# A nanobody around a tyrosine of a PRC-barrel protein

A tyrosine on a strand of the target, a PRC-barrel domain-containing protein from Ilumatobacter, lies where the binding loops of a designed nanobody converge. All structures and effects described here are computed, by comparing predicted interfaces, and none is measured.

Target sequence: MSEHLPHSTSYRGHDVVDPTHRLIGTISDVVFDDHGDPQWAVVDLGLLRSSHYLPVASGYMTESGEFVVPFDKKVVKSAPKVERNHVVDATVSRELERHYELT

Starting nanobody: QVKLEESGGGSVQAGGSLRLSCAASGHTSNILVMGWFRQVPGKEREGVARIFINFNIPWYADSVRDRFTISQDNAKNTVYLQMNSLKLEDTAIYYCTLVRILSLSTGEAEEVWGQGTQVTVSS

Numbering runs sequentially along each chain and follows no antibody scheme. The target's tyrosine, Tyr60, is surrounded by the binder's Leu32 and Val33 from CDR1, Arg50 from CDR2, and Val99, Ile101 and Ala109 from CDR3. Each trial modifies the running best, initially this starting design, and a replacement is carried forward only where stated.

## Trial 1: A109L

The binder's Ala109, in CDR3, rests its methyl group against target Tyr60. Leucine here is predicted to diminish binding sharply. The variant has no reliable bound arrangement, perhaps because the space beside the ring is too shallow for a larger side chain.

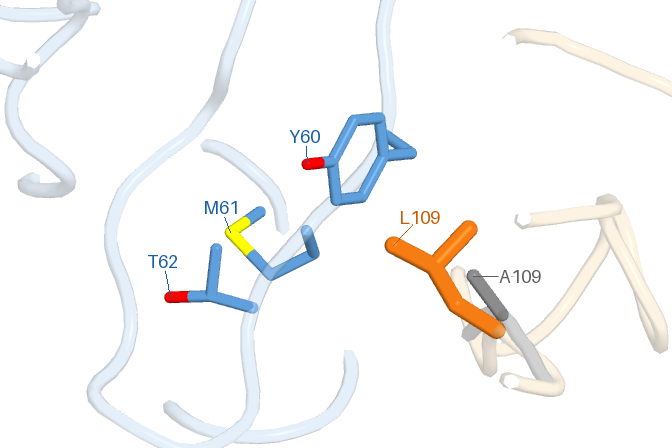
A109L is overlaid on the earlier pose, with the old side chain gray, the new one orange, and target Tyr60, Met61 and Thr62 blue. Here and below, any dashes link polar atoms that lie close in one sampled model; the discussion ignores those that don't recur across predictions.

## Trial 2: F55I and I101F

Phe55 in CDR2 lies against target Ser58 and Leu102, while Ile101 in CDR3 touches target Tyr60. Swapping their side chains is predicted to diminish binding greatly. The nanobody can no longer be placed with confidence. A new ring might crowd the tyrosine, but neither replacement is tested alone.

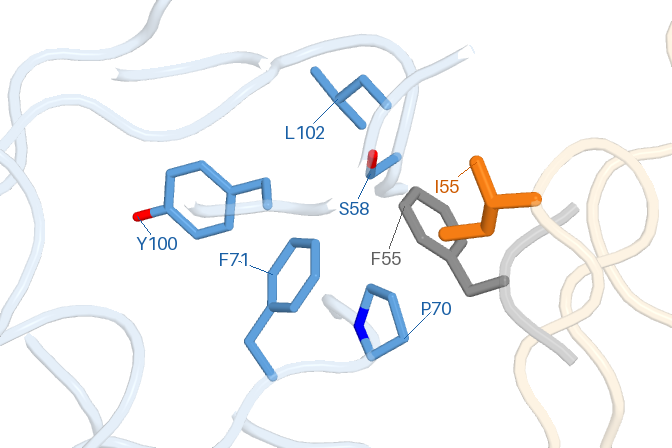
F55I is shown with target Ser58, Pro70, Phe71 and Leu102.

## Trial 3: V99Y

Val99 in CDR3, another neighbour of target Tyr60, becomes tyrosine. Predicted binding diminishes steeply, and no dependable pose emerges. The compact valine probably fills a space that cannot take a long phenolic side chain.

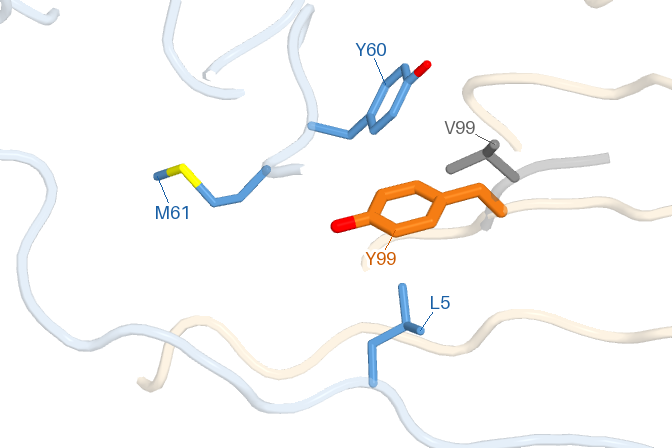
V99Y appears with target Leu5, Tyr60 and Met61.

## Trial 4: L32Y

Leu32 in CDR1 covers target Ser58, Gly59 and Tyr60. A tyrosine in its place is predicted to diminish binding severely. The docking becomes uncertain, so a poor fit of the ring and its hydroxyl is only a conjecture.

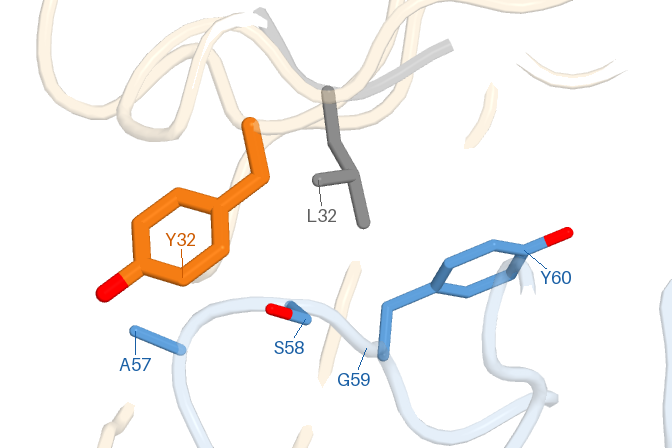
L32Y is drawn beside target Ala57 through Tyr60.

## Trial 5: F52Y and S103E

Phe52 in CDR2 sits on target Pro19, Val69 and Pro70, and Ser103 in CDR3 grazes target Tyr11. Together the replacements are predicted to diminish binding. The new tyrosine retains only Pro70, the glutamate finds no lasting partner, and binder Val33 leaves target Tyr60. A hydroxyl may suit this nonpolar patch poorly, although the added charge could also contribute.

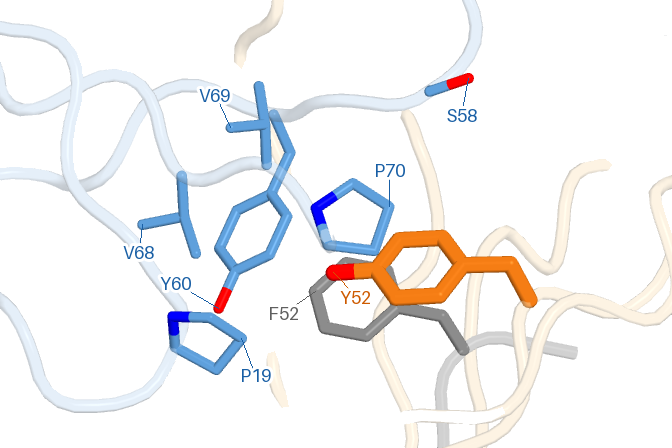
F52Y is shown with target Pro19, Val69 and Pro70.

## Trial 6: R50K and F52Y

Arg50 in CDR2 hydrogen-bonds to target Tyr60. It becomes lysine, while Phe52, on the target's proline and valine patch, again becomes tyrosine. The pair is predicted to diminish binding strongly, and yields no trustworthy complex. The shorter lysine may fail to reproduce arginine's hydrogen bond, though its effect is not isolated.

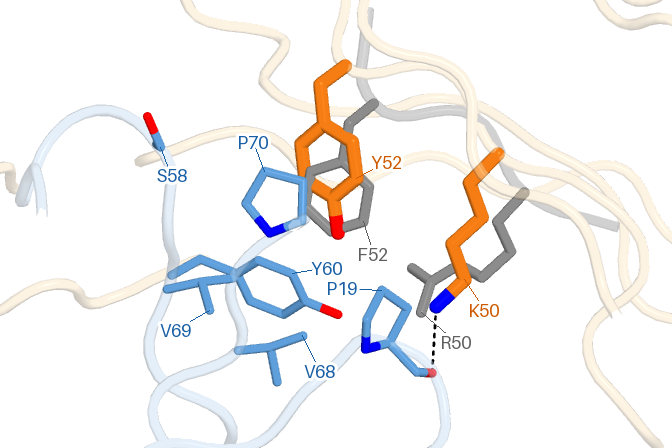
F52Y and R50K appear with target Pro19, Tyr60, Val69 and Pro70.

## Trial 7: F52P and F55Y

In CDR2, Phe52 touches target Pro19, Val69 and Pro70, and Phe55 touches target Ser58 and Leu102. Replacing both is predicted to diminish binding. The proline reaches only Pro70, and the tyrosine moves to target Phe71, Tyr100 and Glu101. Binder Val33 and Arg50 also release target Tyr60, suggesting a disturbance that spreads beyond the edited positions.

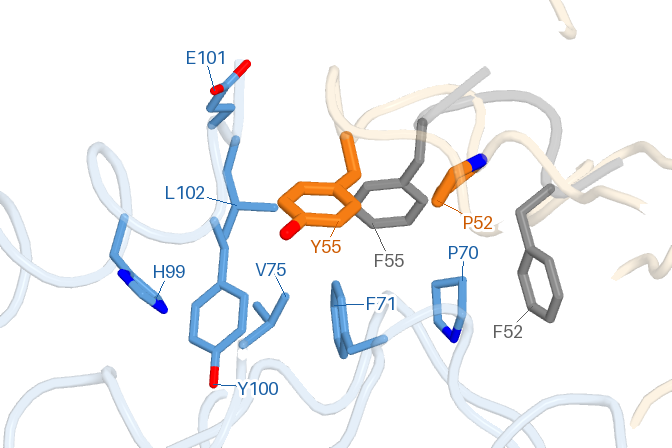
F55Y and F52P are drawn with target Pro70, Phe71, Tyr100 and Glu101.

## Trial 8: L32F

Binder Leu32, lying along target Ser58, Gly59 and Tyr60, now becomes phenylalanine. Binding is predicted to diminish. The ring touches the same residues, so the contacts do not explain the loss, but together with L32Y it suggests that leucine's shape fits better than an aromatic ring.

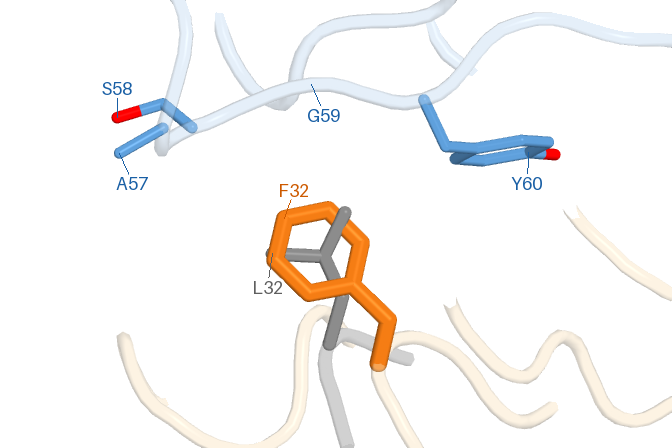
L32F is shown beside target Ala57 through Tyr60.

## Trial 9: G107K

Gly107 in CDR3 uses its backbone to hydrogen-bond with target Tyr11 and the backbone of target Met61. Lysine leaves predicted binding about the same. It keeps the Met61 bond, lies against target Val56, Tyr60 and Phe67, and bonds to the target backbone at Ala57 and Gly59. Tyr11 now bonds to binder Ser105 instead of positions 104 and 107. The cost of partly burying a charge may offset the added contacts.

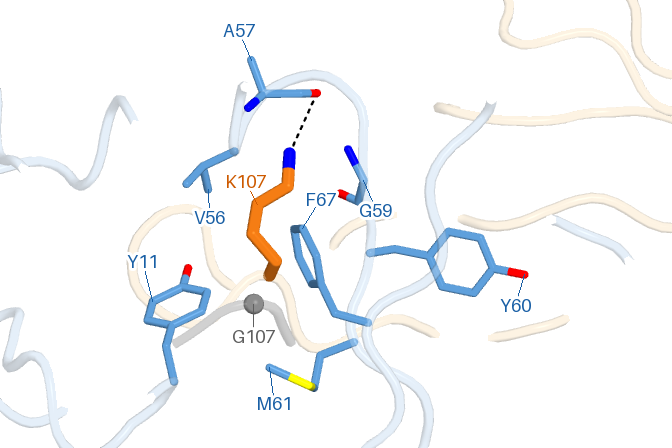
G107K appears among target Val56, Ala57, Gly59, Tyr60 and Phe67.

## Trial 10: E108N

Glu108 in CDR3 has no persistent contact with the target. With asparagine there, predicted binding is essentially unchanged. The new residue also lacks a steady partner, which probably explains why removing the charge matters little.

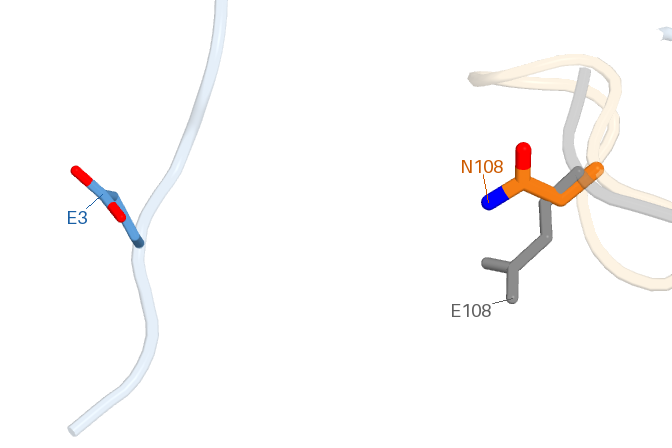
E108N is drawn with target Glu3.

## Trial 11: G107R

Binder Gly107, with its backbone bonds to target Tyr11 and Met61, now becomes arginine. This is predicted to boost binding, and the variant becomes the running best.

Like lysine, arginine meets target Val56, Tyr60 and Phe67, bonds to the backbone of Ala57 and Gly59, and preserves the Met61 pairing. It also presses against target Tyr11 and Ala57. The Tyr11 hydrogen bond again passes to binder Ser105, and binder Trp59 trades target Thr20 for Pro70. The broad, flat guanidinium group plausibly fills this recess better than lysine's small amino group.

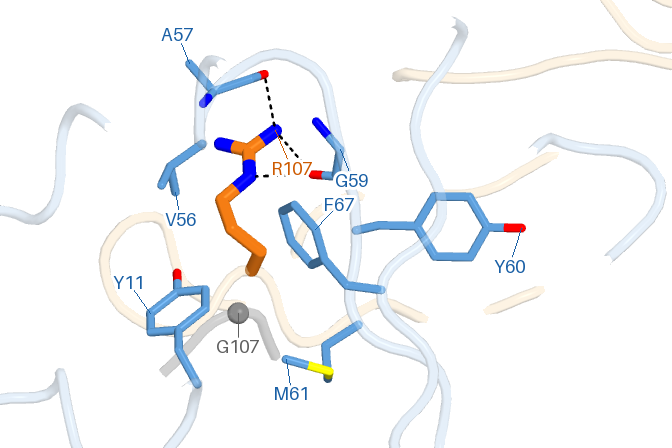
G107R is shown among target Tyr11, Val56, Ala57, Tyr60 and Phe67.

## Trial 12: F55L

Phe55 in CDR2, against target Ser58 and Leu102, becomes leucine. The replacement is predicted to boost binding and joins G107R in the running best. Leucine keeps Leu102 and exchanges Ser58 for target Phe71. A smaller hydrocarbon may nestle more easily between these hydrophobic partners.

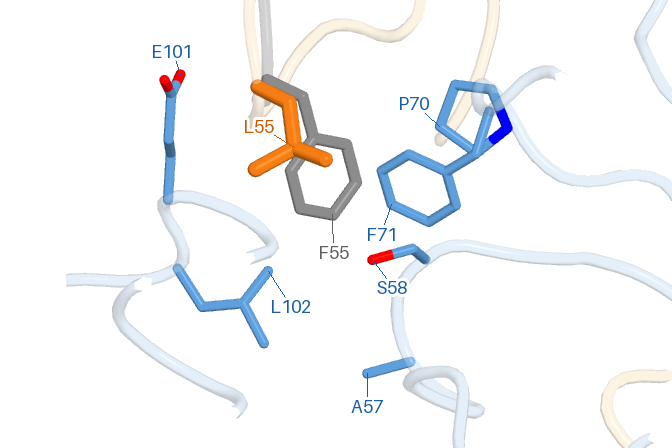
F55L appears with target Ser58, Phe71 and Leu102.

## Trial 13: W59F

Trp59 in CDR2 now spans target Asp18, Pro19, Pro70, Phe71 and Asp72, and hydrogen-bonds to the Pro70 backbone. Phenylalanine is predicted to diminish binding greatly. It loses both aspartates and, lacking the indole NH, the hydrogen bond. Binder Phe37 and Arg50 gain contacts, but Leu55 slips off target Phe71 and Leu102. Tryptophan's breadth and its donor group probably anchor this side of the interface.

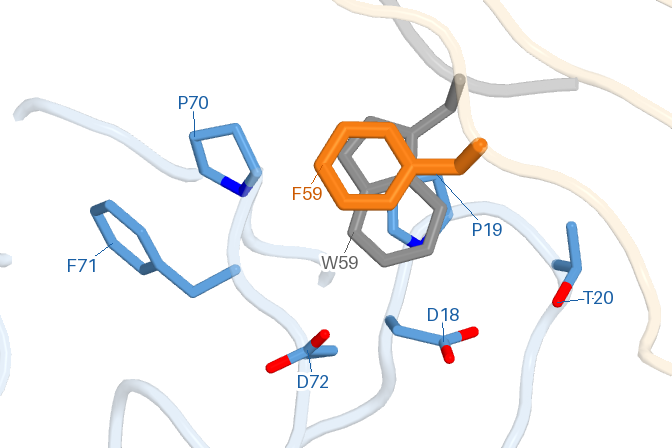
W59F is drawn with target Asp18, Pro19, Pro70, Phe71 and Asp72.

## Trial 14: L104Y

Leu104 in CDR3 only brushes target Tyr11 and Pro38. With tyrosine there, binding is predicted to diminish sharply. The ring finds no stable partner. Binder Ala109 gains a backbone bond to target Met61, but binder Leu32, Phe52 and Leu55 lose target Gly59, Val69 and Phe71, respectively. A bulky residue here may alter how the whole nanobody sits.

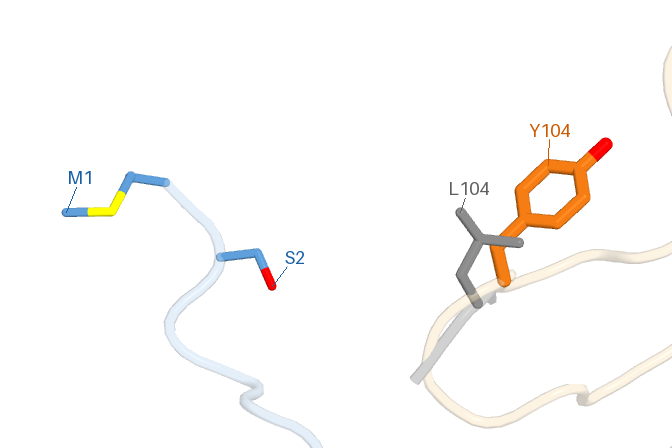
L104Y is shown with target Met1 and Ser2.

## Trial 15: L104G and S105R

In CDR3, Leu104 skims target Tyr11 and Pro38, while Ser105 bonds to the backbone of target Glu3 and, through its own backbone, to Tyr11. The double replacement is predicted to boost binding, and both changes enter the running best.

The glycine stays in faint contact with Tyr11. The arginine gives up Glu3 but keeps the Tyr11 bond, lies against target Pro6 and Pro38, and forms a salt bridge with target Asp37. Charge pairing and a more flexible loop could both help, and their shares cannot be separated.

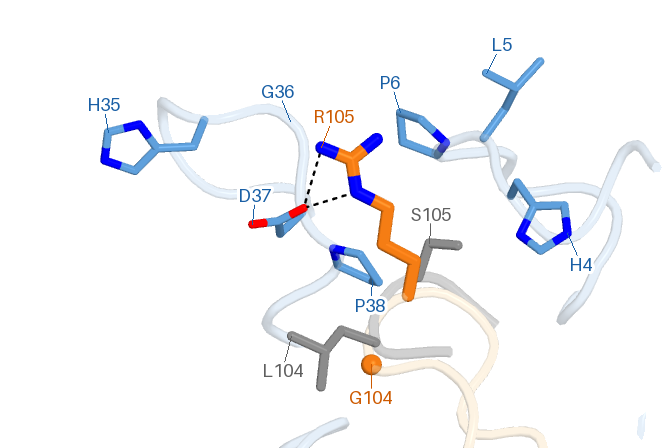
S105R and L104G appear with target Pro6, Asp37 and Pro38.

## Trial 16: R50M and W59Q

In CDR2, Arg50 bonds to target Tyr60, and Trp59 covers the target loops around Pro19 and Pro70. Changing both is predicted to diminish binding severely. Methionine makes no lasting contact. Glutamine keeps the bond to the Pro70 backbone but rests only on Pro19, suggesting that this bond cannot make up for the combined losses.

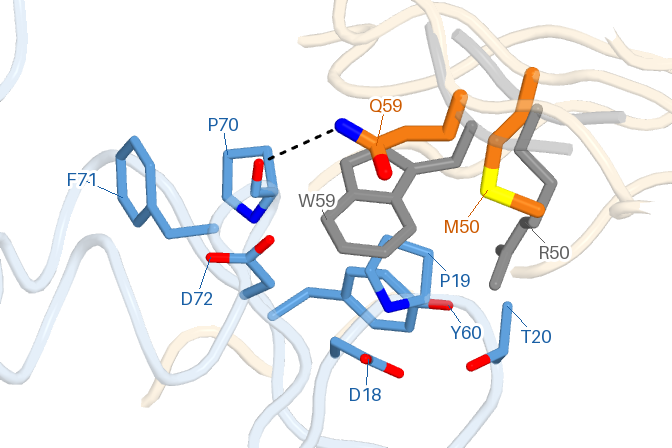
W59Q and R50M are drawn with target Pro19, Tyr60 and Pro70.

## Trial 17: A109F

Binder Ala109, still against target Tyr60, becomes phenylalanine. Predicted binding diminishes greatly. The ring touches Tyr60, but the nanobody shifts, losing contacts at target Gly59, Val69 and Phe71 and bringing its own Glu111 near the like-charged target Glu63. As with leucine, there seems to be too little room.

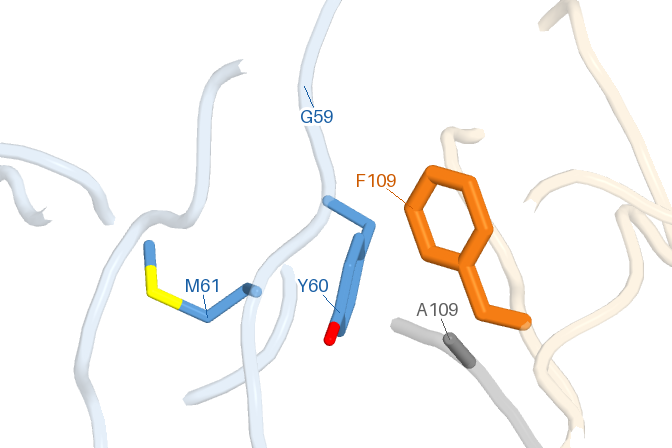
A109F is shown beside target Gly59, Tyr60 and Met61.

## Trial 18: L32V and R105N

Binder Leu32 touches target Gly59 and Tyr60, and binder Arg105 engages target Pro6, Tyr11, Asp37 and Pro38. Shortening both is predicted to diminish binding strongly. Valine makes no steady contact, and asparagine keeps Pro6 and Tyr11 but loses Pro38 and the salt bridge. Despite some new contacts elsewhere, binder Arg50 and Arg107 also let go of Tyr60. Lost reach at either position could be responsible.

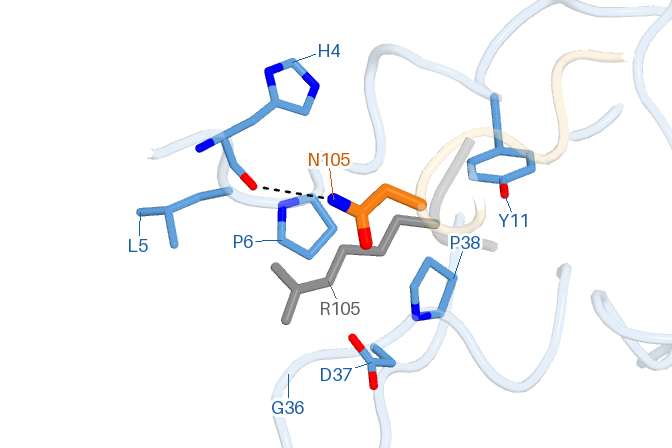
R105N appears with target Pro6, Tyr11, Asp37 and Pro38.

## Trial 19: S103I and T106I

In CDR3, Ser103 has no regular partner, and Thr106 lightly touches target Glu3, Ser10, Tyr11 and Met61. Isoleucine at both positions is predicted to diminish binding steeply. No convincing pose remains to explain why, though small polar residues may help shape this loop.

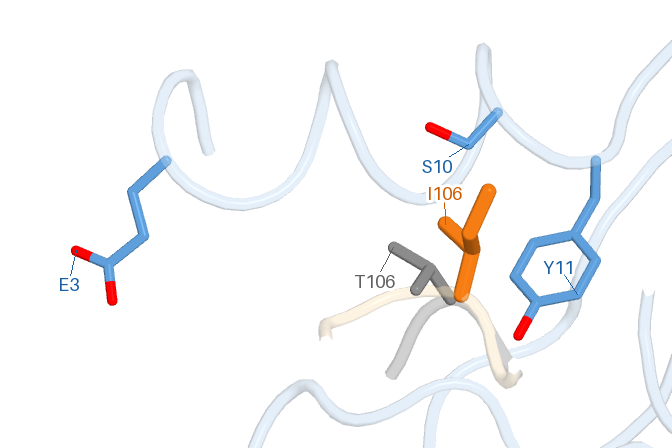
T106I is drawn with target Glu3, Ser10 and Tyr11.

## The design with F55L, L104G, S105R and G107R

The best design overall is that of trial 15. Together, its replacements are predicted to boost binding greatly over the start, and its interface is modelled with confidence.

Final nanobody: QVKLEESGGGSVQAGGSLRLSCAASGHTSNILVMGWFRQVPGKEREGVARIFINLNIPWYADSVRDRFTISQDNAKNTVYLQMNSLKLEDTAIYYCTLVRILSGRTREAEEVWGQGTQVTVSS

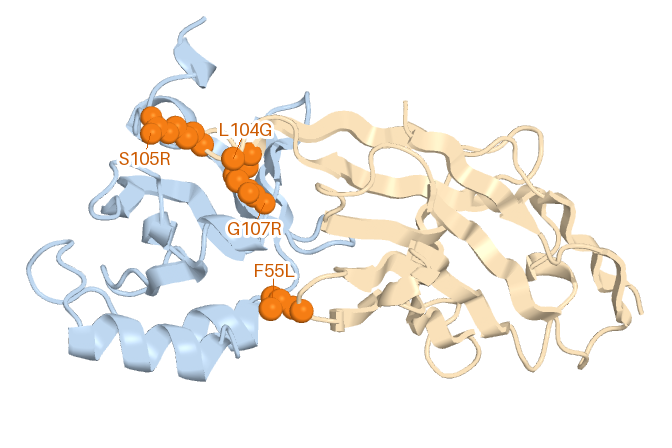
The whole final complex shows the target in pale blue and the binder in pale orange, with side chains that differ from the start as orange spheres.

## What this target wants from a binder

The predictions favor a close-fitting aliphatic collar around target Tyr60, made of binder Leu32, Val33, Val99, Ile101 and a small Ala109, with Arg50 supplying a hydrogen bond. In CDR2 they favor Phe52 on the target's nonpolar proline patch, leucine at position 55 against target Phe71 and Leu102, and Trp59 for broad coverage and a bond to the target backbone.

In CDR3 the preference is for arginines that combine packing with polar bonds: Arg107 in the recess beside target Tyr60, and Arg105, accompanied by Gly104, opposite target Asp37. The predictions argue against enlarging the collar residues, shrinking Trp59 or putting tyrosine at position 104. They also suggest caution with hydrophobic bulk at binder positions 103 and 106, even though these make little direct contact.